Editing a nanobody against a DUF4258 protein

The target is a bacterial DUF4258 domain-containing protein. The site combines a strand and its neighbouring loops with a helix and tail near the C-terminus.

Target sequence: MRIIYTRHFCEQLEERKRNSPVPLTIELIEDTIKNPDLVMQDPKYSKREWRIKKVAGRCFKVIVEDMGKEIVAITLMFDRTLRRKGLCR

Starting nanobody: EVQLVESGGGLVQAGGSLRLSCVASGITLSGGNHAWYRQPPGNERDWVATITSKGTYYADSVKGRFTVSRDNAKNTLYLQMNSLEPEDTATYYCWDFNRDIWGQGTLVTVSS

Here is the predicted structure of the unmutated complex.
Amino acid sequence: MRIIYTRHFCEQLEERKRNSPVPLTIELIEDTIKNPDLVMQDPKYSKREWRIKKVAGRCFKVIVEDMGKEIVAITLMFDRTLRRKGLCR
Amino acid sequence: EVQLVESGGGLVQAGGSLRLSCVASGITLSGGNHAWYRQPPGNERDWVATITSKGTYYADSVKGRFTVSRDNAKNTLYLQMNSLEPEDTATYYCWDFNRDIWGQGTLVTVSS
């Protein structure tokens, strides 16, 4: 399985590193994509899904499109709504 | 009108089993993100289990004992609860993530 990082993803990664509560390493990102703790269907985009990893009580989310042999990483964030709902405790 | 209606709660002895049901109307459960939560007496609502189009996921406290499933033909979400413990006593709610809608809850009491 190959992971493709878009220009948008790389820009978002750089932006989020400035105020991240934890280090945003390639190791964390790839672990989240390959071994998520929770996978949810994107409610708006049918080809997208949310890959979620529990990180220090927070929900680290990578939005991807899974193309089978390839996964396209679209963006990343710490999801506050999922955290508030207790899914990452 | 969108409604979620839980049922199947009751009194059960420790070690017993119950199956909870959540019947949806006004929405289709198939392919969606849905969860069970529980609220123990005097406590906050806790996440129990989630079912999505990609799989099922469980809180550590119930893993191996509880199973969430969905019957798309009946538009119904289930929670099979085995090896029940007194700590599982709570009001159980089903939840639709996309619309942030809850059912009214069903009470489960586990006696020692």

Residues are numbered sequentially along each chain, without an antibody numbering scheme. The target's strand runs from Asp37 to Gln41, and its helix carries Leu82 and Lys85. Every structure and every effect on binding here is computed, not measured. Each step edits the best design so far and is compared with it.

How does N33Q with N98D look for binding? Prediction: promising, binding improves, and both edits are carried forward. In CDR1, Gln33 keeps asparagine's contact with the target's Met40 and hydrogen bond to the Gln41 backbone, and the longer side chain also packs against Gln41. In CDR3, Asp98 gives up steady contact with the target's Pro43. Elsewhere, the binder's Glu44 gains a salt bridge to Arg89, while its Tyr37 and Thr52 lose hydrogen bonds. Neither edit can be credited alone.

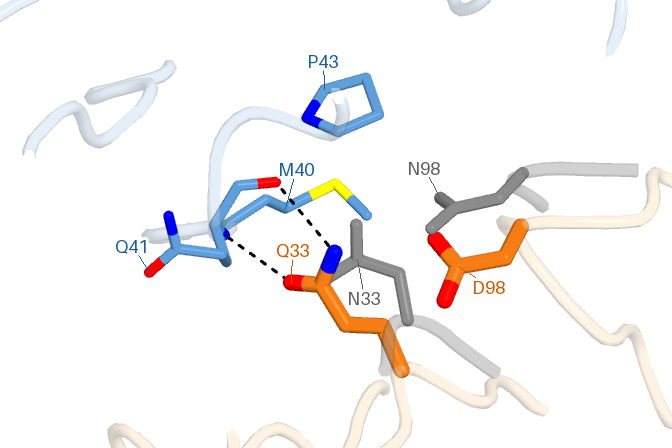
N33Q and N98D near Met40, Gln41 and Pro43, with old side chains gray, new ones orange and target residues blue. Throughout, dashed lines are the polar contacts of just the one model drawn; the discussion ignores those that don't recur across predictions.

Does Q33V help or hurt? Prediction: it hurts badly. Valine still touches the target's Met40 but loses both packing and hydrogen bonding with Gln41. A short side chain with no polar group seems a poor match for that backbone.

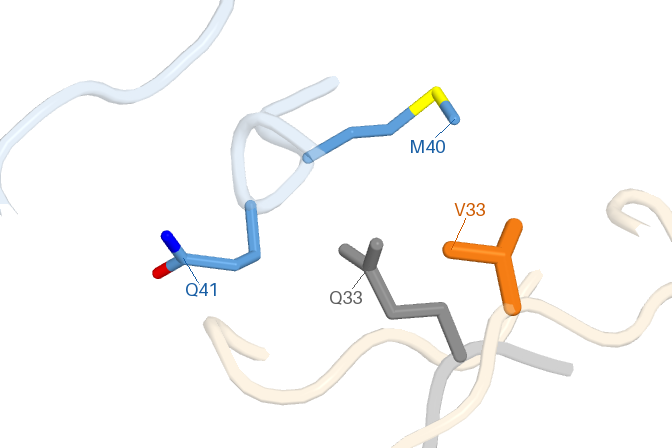
Q33V beside the target's Met40 and Gln41.

Would ordering D100N give a better binder? Prediction: no, a much worse one. Asp100 in CDR3 forms a salt bridge with the target's Lys85. Asparagine has nearly the same shape but no charge, and the binder no longer settles into a reliable pose, suggesting that the charge matters.

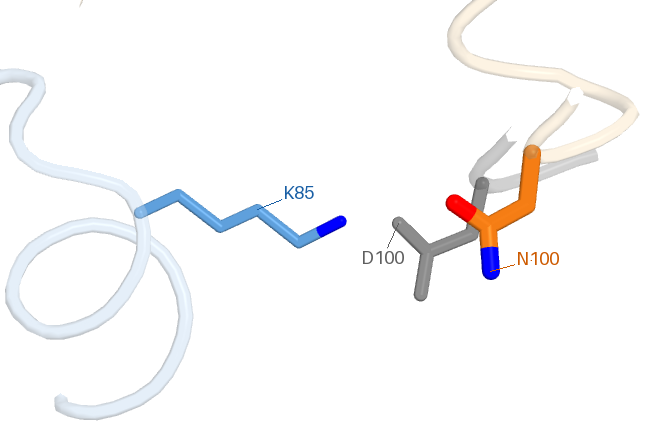
D100N beside the target's Lys85.

Is Y57W a gain, a loss or a wash? Prediction: a gain, and the edit is kept. In CDR2, tryptophan lies against the target's Leu38 and Val39, just as tyrosine does. Its broader ring may cover these hydrophobic residues better, though the contacts alone do not explain the improvement.

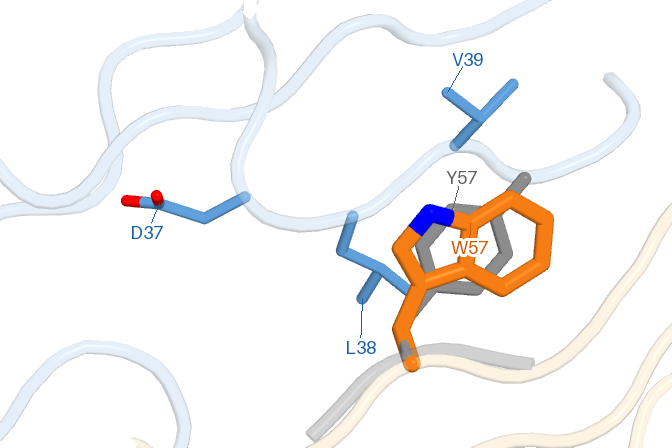
Y57W with the target's Asp37, Leu38 and Val39.

Does T52N raise the expected affinity? Prediction: yes, and it joins the best design so far. Thr52 in CDR2 only grazes the target's Val39, whereas asparagine hydrogen-bonds to its backbone, probably because the amide reaches farther. The binder's nearby Lys54 also gains packing against Val39 and Glu49.

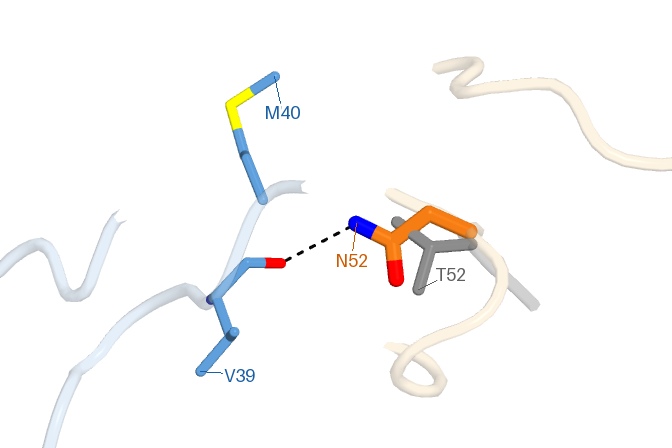
T52N beside the target's Val39 and Met40.

How does F97Q look for binding? Prediction: poor, binding deteriorates. Phe97 in CDR3 rests against the target's Met40, Pro43 and Trp50, while glutamine retains only Met40. This nonpolar patch seems to suit a broad ring.

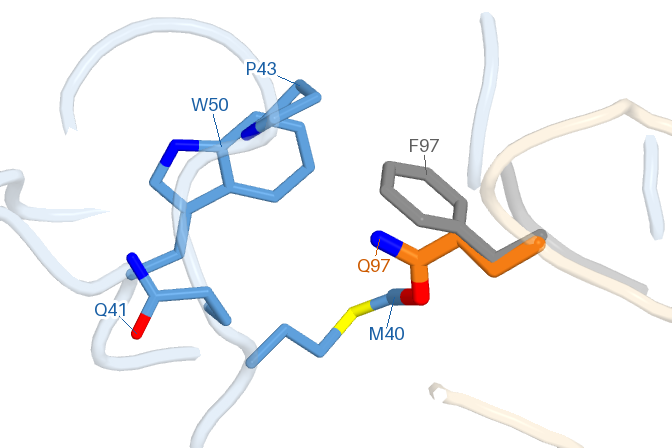
F97Q among the target's Met40, Gln41, Pro43 and Trp50.

Does D98V with D100E help or hurt? Prediction: it hurts considerably. Asp98 hardly meets the target's Pro43, and valine finds no steady partner. Glu100 preserves the salt bridge to Lys85, but the binder's Trp102 loses contact with that lysine, and its Lys54 stops packing on Glu49. Glutamate's extra length may disturb the fit, but either edit could be responsible.

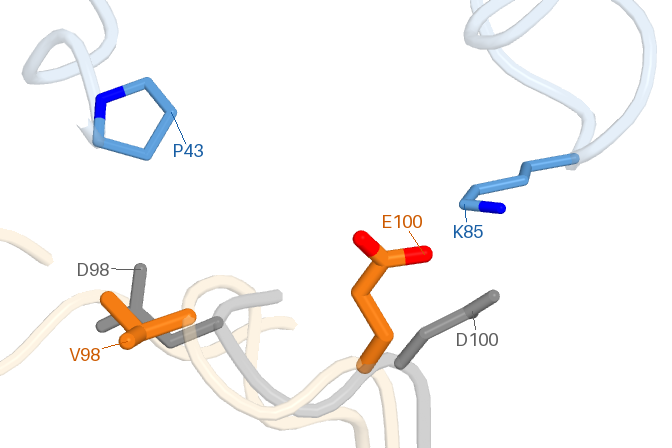
D98V and D100E with the target's Pro43 and Lys85.

Would ordering F97L give a better binder? Prediction: no, a far worse one. Leucine keeps the target's Met40 but loses Pro43 and Trp50. It fares even worse than polar glutamine, so the ring's shape and reach appear to count for more than hydrophobicity alone.

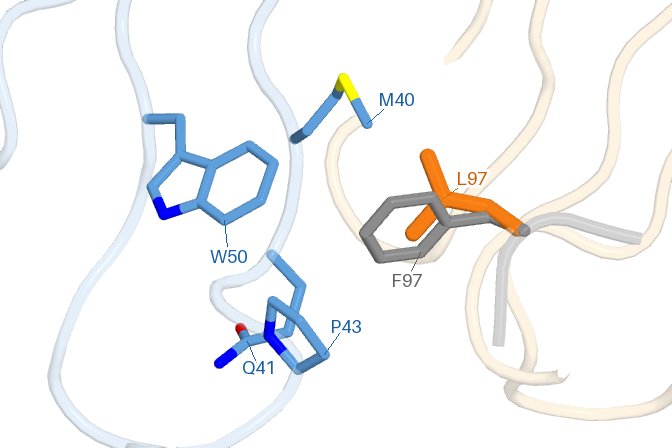
F97L among the target's Met40, Gln41, Pro43 and Trp50.

Is Q33F a gain, a loss or a wash? Prediction: a large loss. The model cannot place this variant with confidence. Phenylalanine has no way to replace glutamine's hydrogen bond to the target's Gln41 backbone, and its bulk may crowd the strand.

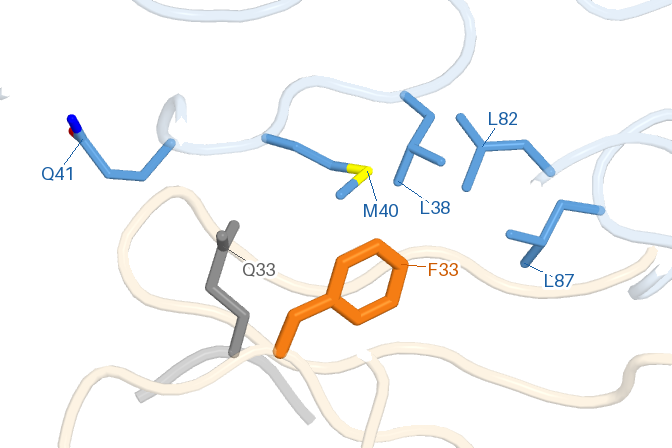
Q33F with the target's Leu38, Met40, Gln41, Leu82 and Leu87.

Does D100H raise the expected affinity? Prediction: no, it falls sharply, and no dependable pose emerges. Like asparagine, histidine lacks the negative charge that pairs with the target's Lys85, which plausibly explains both results.

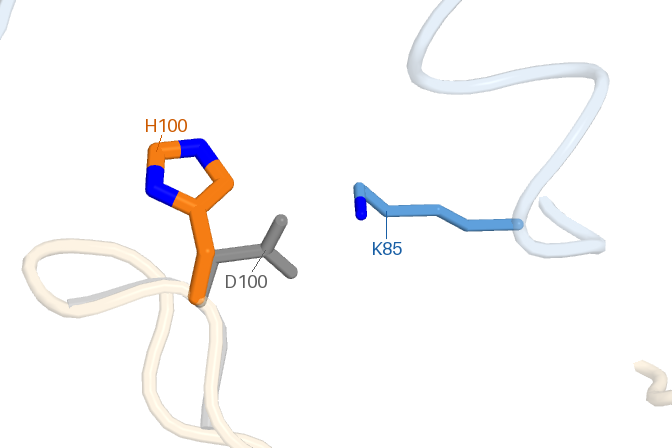
D100H, overlaid on the earlier design's pose, beside the target's Lys85.

How does N52D look for binding? Prediction: very poor, binding deteriorates steeply, and the binder's position becomes uncertain. Asparagine can donate a hydrogen bond to the target's Val39 backbone, whereas charged aspartate can only accept one. Losing the donor, adding the charge, or both may be the cause.

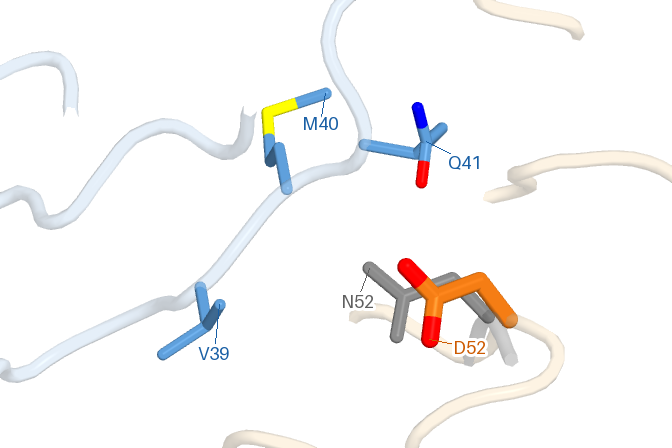
N52D, overlaid on the earlier design's pose, near the target's Val39, Met40 and Gln41.

Does F97M with D100S help or hurt? Prediction: it hurts greatly, leaving no trustworthy pose. The pair removes both the ring on the target's Met40, Pro43 and Trp50 and the charge facing Lys85. Their effects cannot be separated.

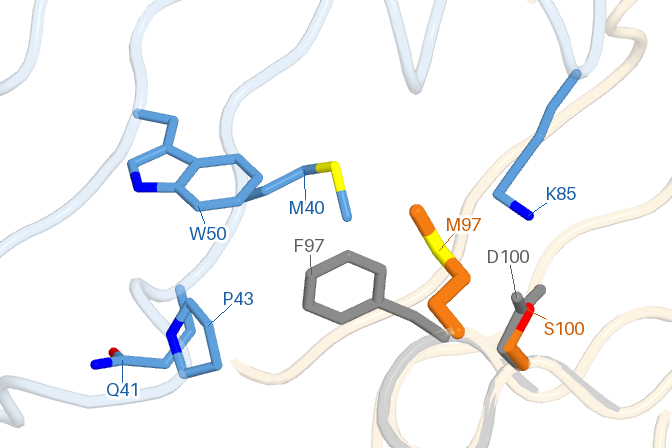
F97M and D100S, overlaid on the earlier design's pose, with the target's Met40, Pro43, Trp50 and Lys85.

Would ordering N52E give a better binder? Prediction: no, a worse one. Glutamate packs against the target's Val39 and hydrogen-bonds to Gln41, but gives up the Val39 backbone bond, and the binder's Lys54 loses packing on Val39 and Glu49. Reaching another partner may be why it suffers less than aspartate.

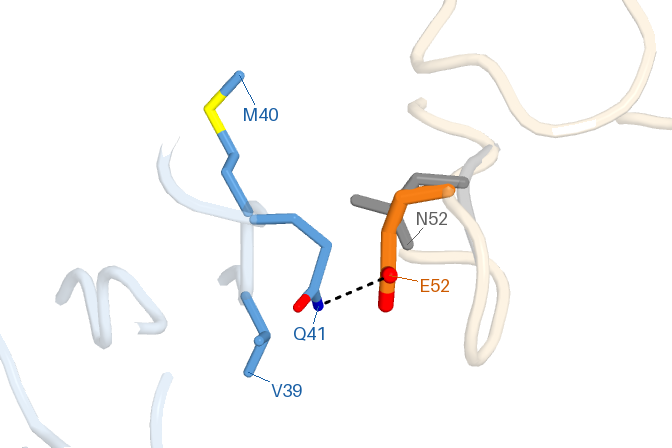
N52E near the target's Val39, Met40 and Gln41.

Is K54F a gain, a loss or a wash? Prediction: a wash, so lysine stays. Lys54 in CDR2 lies against the target's Val39, Gln41 and Glu49, with a salt bridge to Glu49. Phenylalanine keeps the packing and adds Met40, which perhaps offsets the lost bridge.

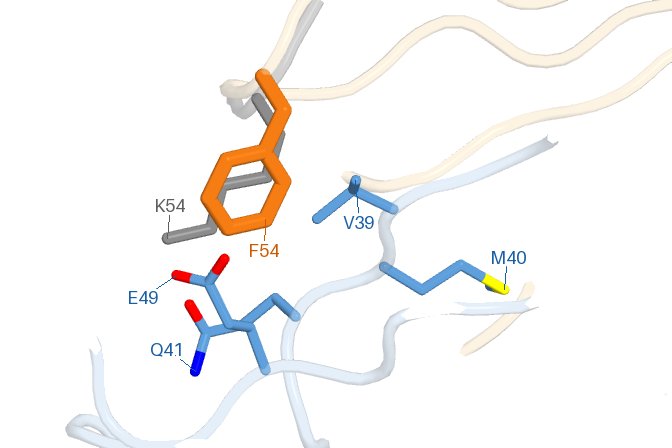
K54F among the target's Val39, Met40, Gln41 and Glu49.

Does Q33R raise the expected affinity? Prediction: no, it drops steeply, with no convincing pose. Arginine can donate hydrogen bonds, but it may be too long or too charged for glutamine's place against the target's Met40 and Gln41.

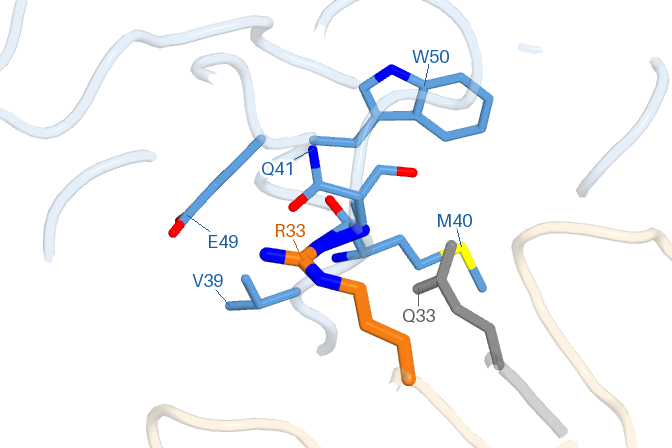
Q33R with the target's Val39, Met40, Gln41, Glu49 and Trp50.

How does Q33Y with W57V look for binding? Prediction: very poor, binding deteriorates markedly, and the complex cannot be modelled reliably. A ring replaces the amide bonded to the target's Gln41, while a small side chain replaces the ring covering Leu38 and Val39. Either could account for the loss.

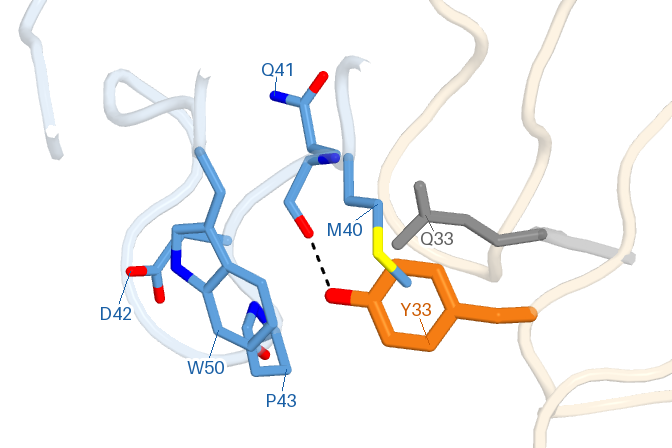
Q33Y with the target's Met40, Gln41, Asp42, Pro43 and Trp50.

Does N52S help or hurt? Prediction: it hurts. Serine only brushes the target's Val39, losing the backbone hydrogen bond, and the binder's Lys54 stops packing on Glu49. Like threonine, it seems too short to hold that bond dependably.

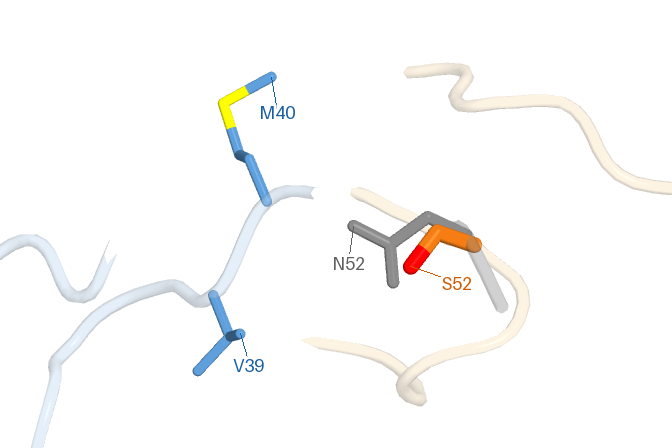
N52S beside the target's Val39 and Met40.

Would ordering N52V with F97M give a better binder? Prediction: no, a much worse one, whose pose is unresolved. Valine cannot hydrogen-bond to the target's Val39, and methionine lacks the ring that spans Met40, Pro43 and Trp50. The blame cannot be divided between them.

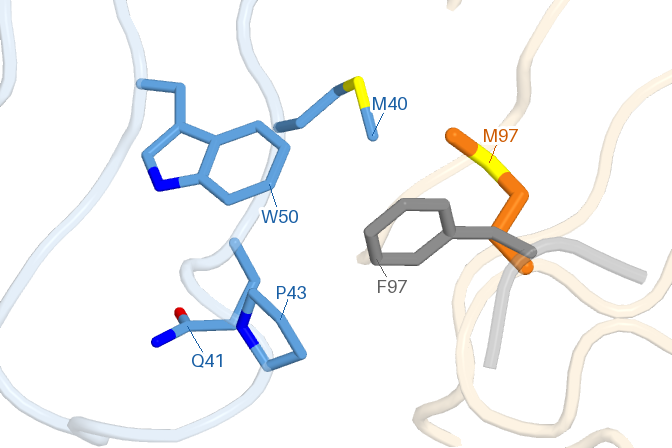
F97M among the target's Met40, Gln41, Pro43 and Trp50.

The best design overall carries N33Q, T52N, Y57W and N98D. It is predicted to bind far better than the starting nanobody, with a confidently modelled interface.

Final design: EVQLVESGGGLVQAGGSLRLSCVASGITLSGGQHAWYRQPPGNERDWVATINSKGTWYADSVKGRFTVSRDNAKNTLYLQMNSLEPEDTATYYCWDFDRDIWGQGTLVTVSS

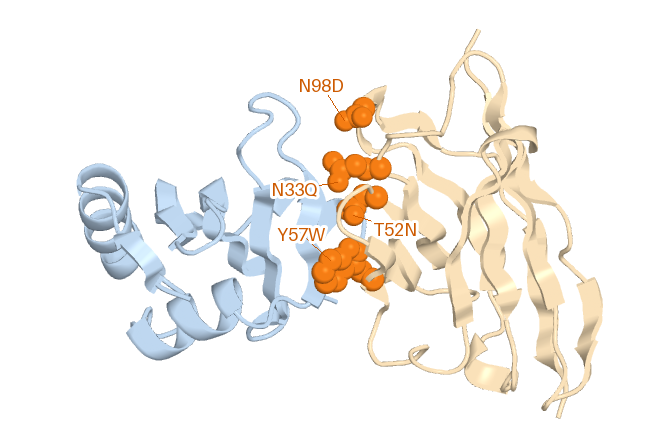
The final complex, with the target pale blue, the binder pale orange and side chains that differ from the start as orange spheres.

Along the target's strand, the predictions favor neutral amides that reach the backbone: binder Gln33 for Gln41 and Asn52 for Val39. They favor aromatic rings on the nonpolar surfaces, with Trp57 over the target's Leu38 and Val39, and Phe97 across Met40, Pro43 and Trp50. Binder position 54 accepts either lysine or phenylalanine.

Near the target's C-terminus, they favor Asp100 opposite Lys85. The binder's Tyr37, Trp95 and Trp102 also pack on that lysine, Glu44 and Asp46 pair with the target's Arg89, and Trp47 meets Leu38 and Leu87, though none of these binder positions is tested by an edit.

The predictions argue against valine, phenylalanine or arginine at binder position 33, acids or short hydroxyl side chains at 52, and giving up the ring at 97 or the negative charge at 100.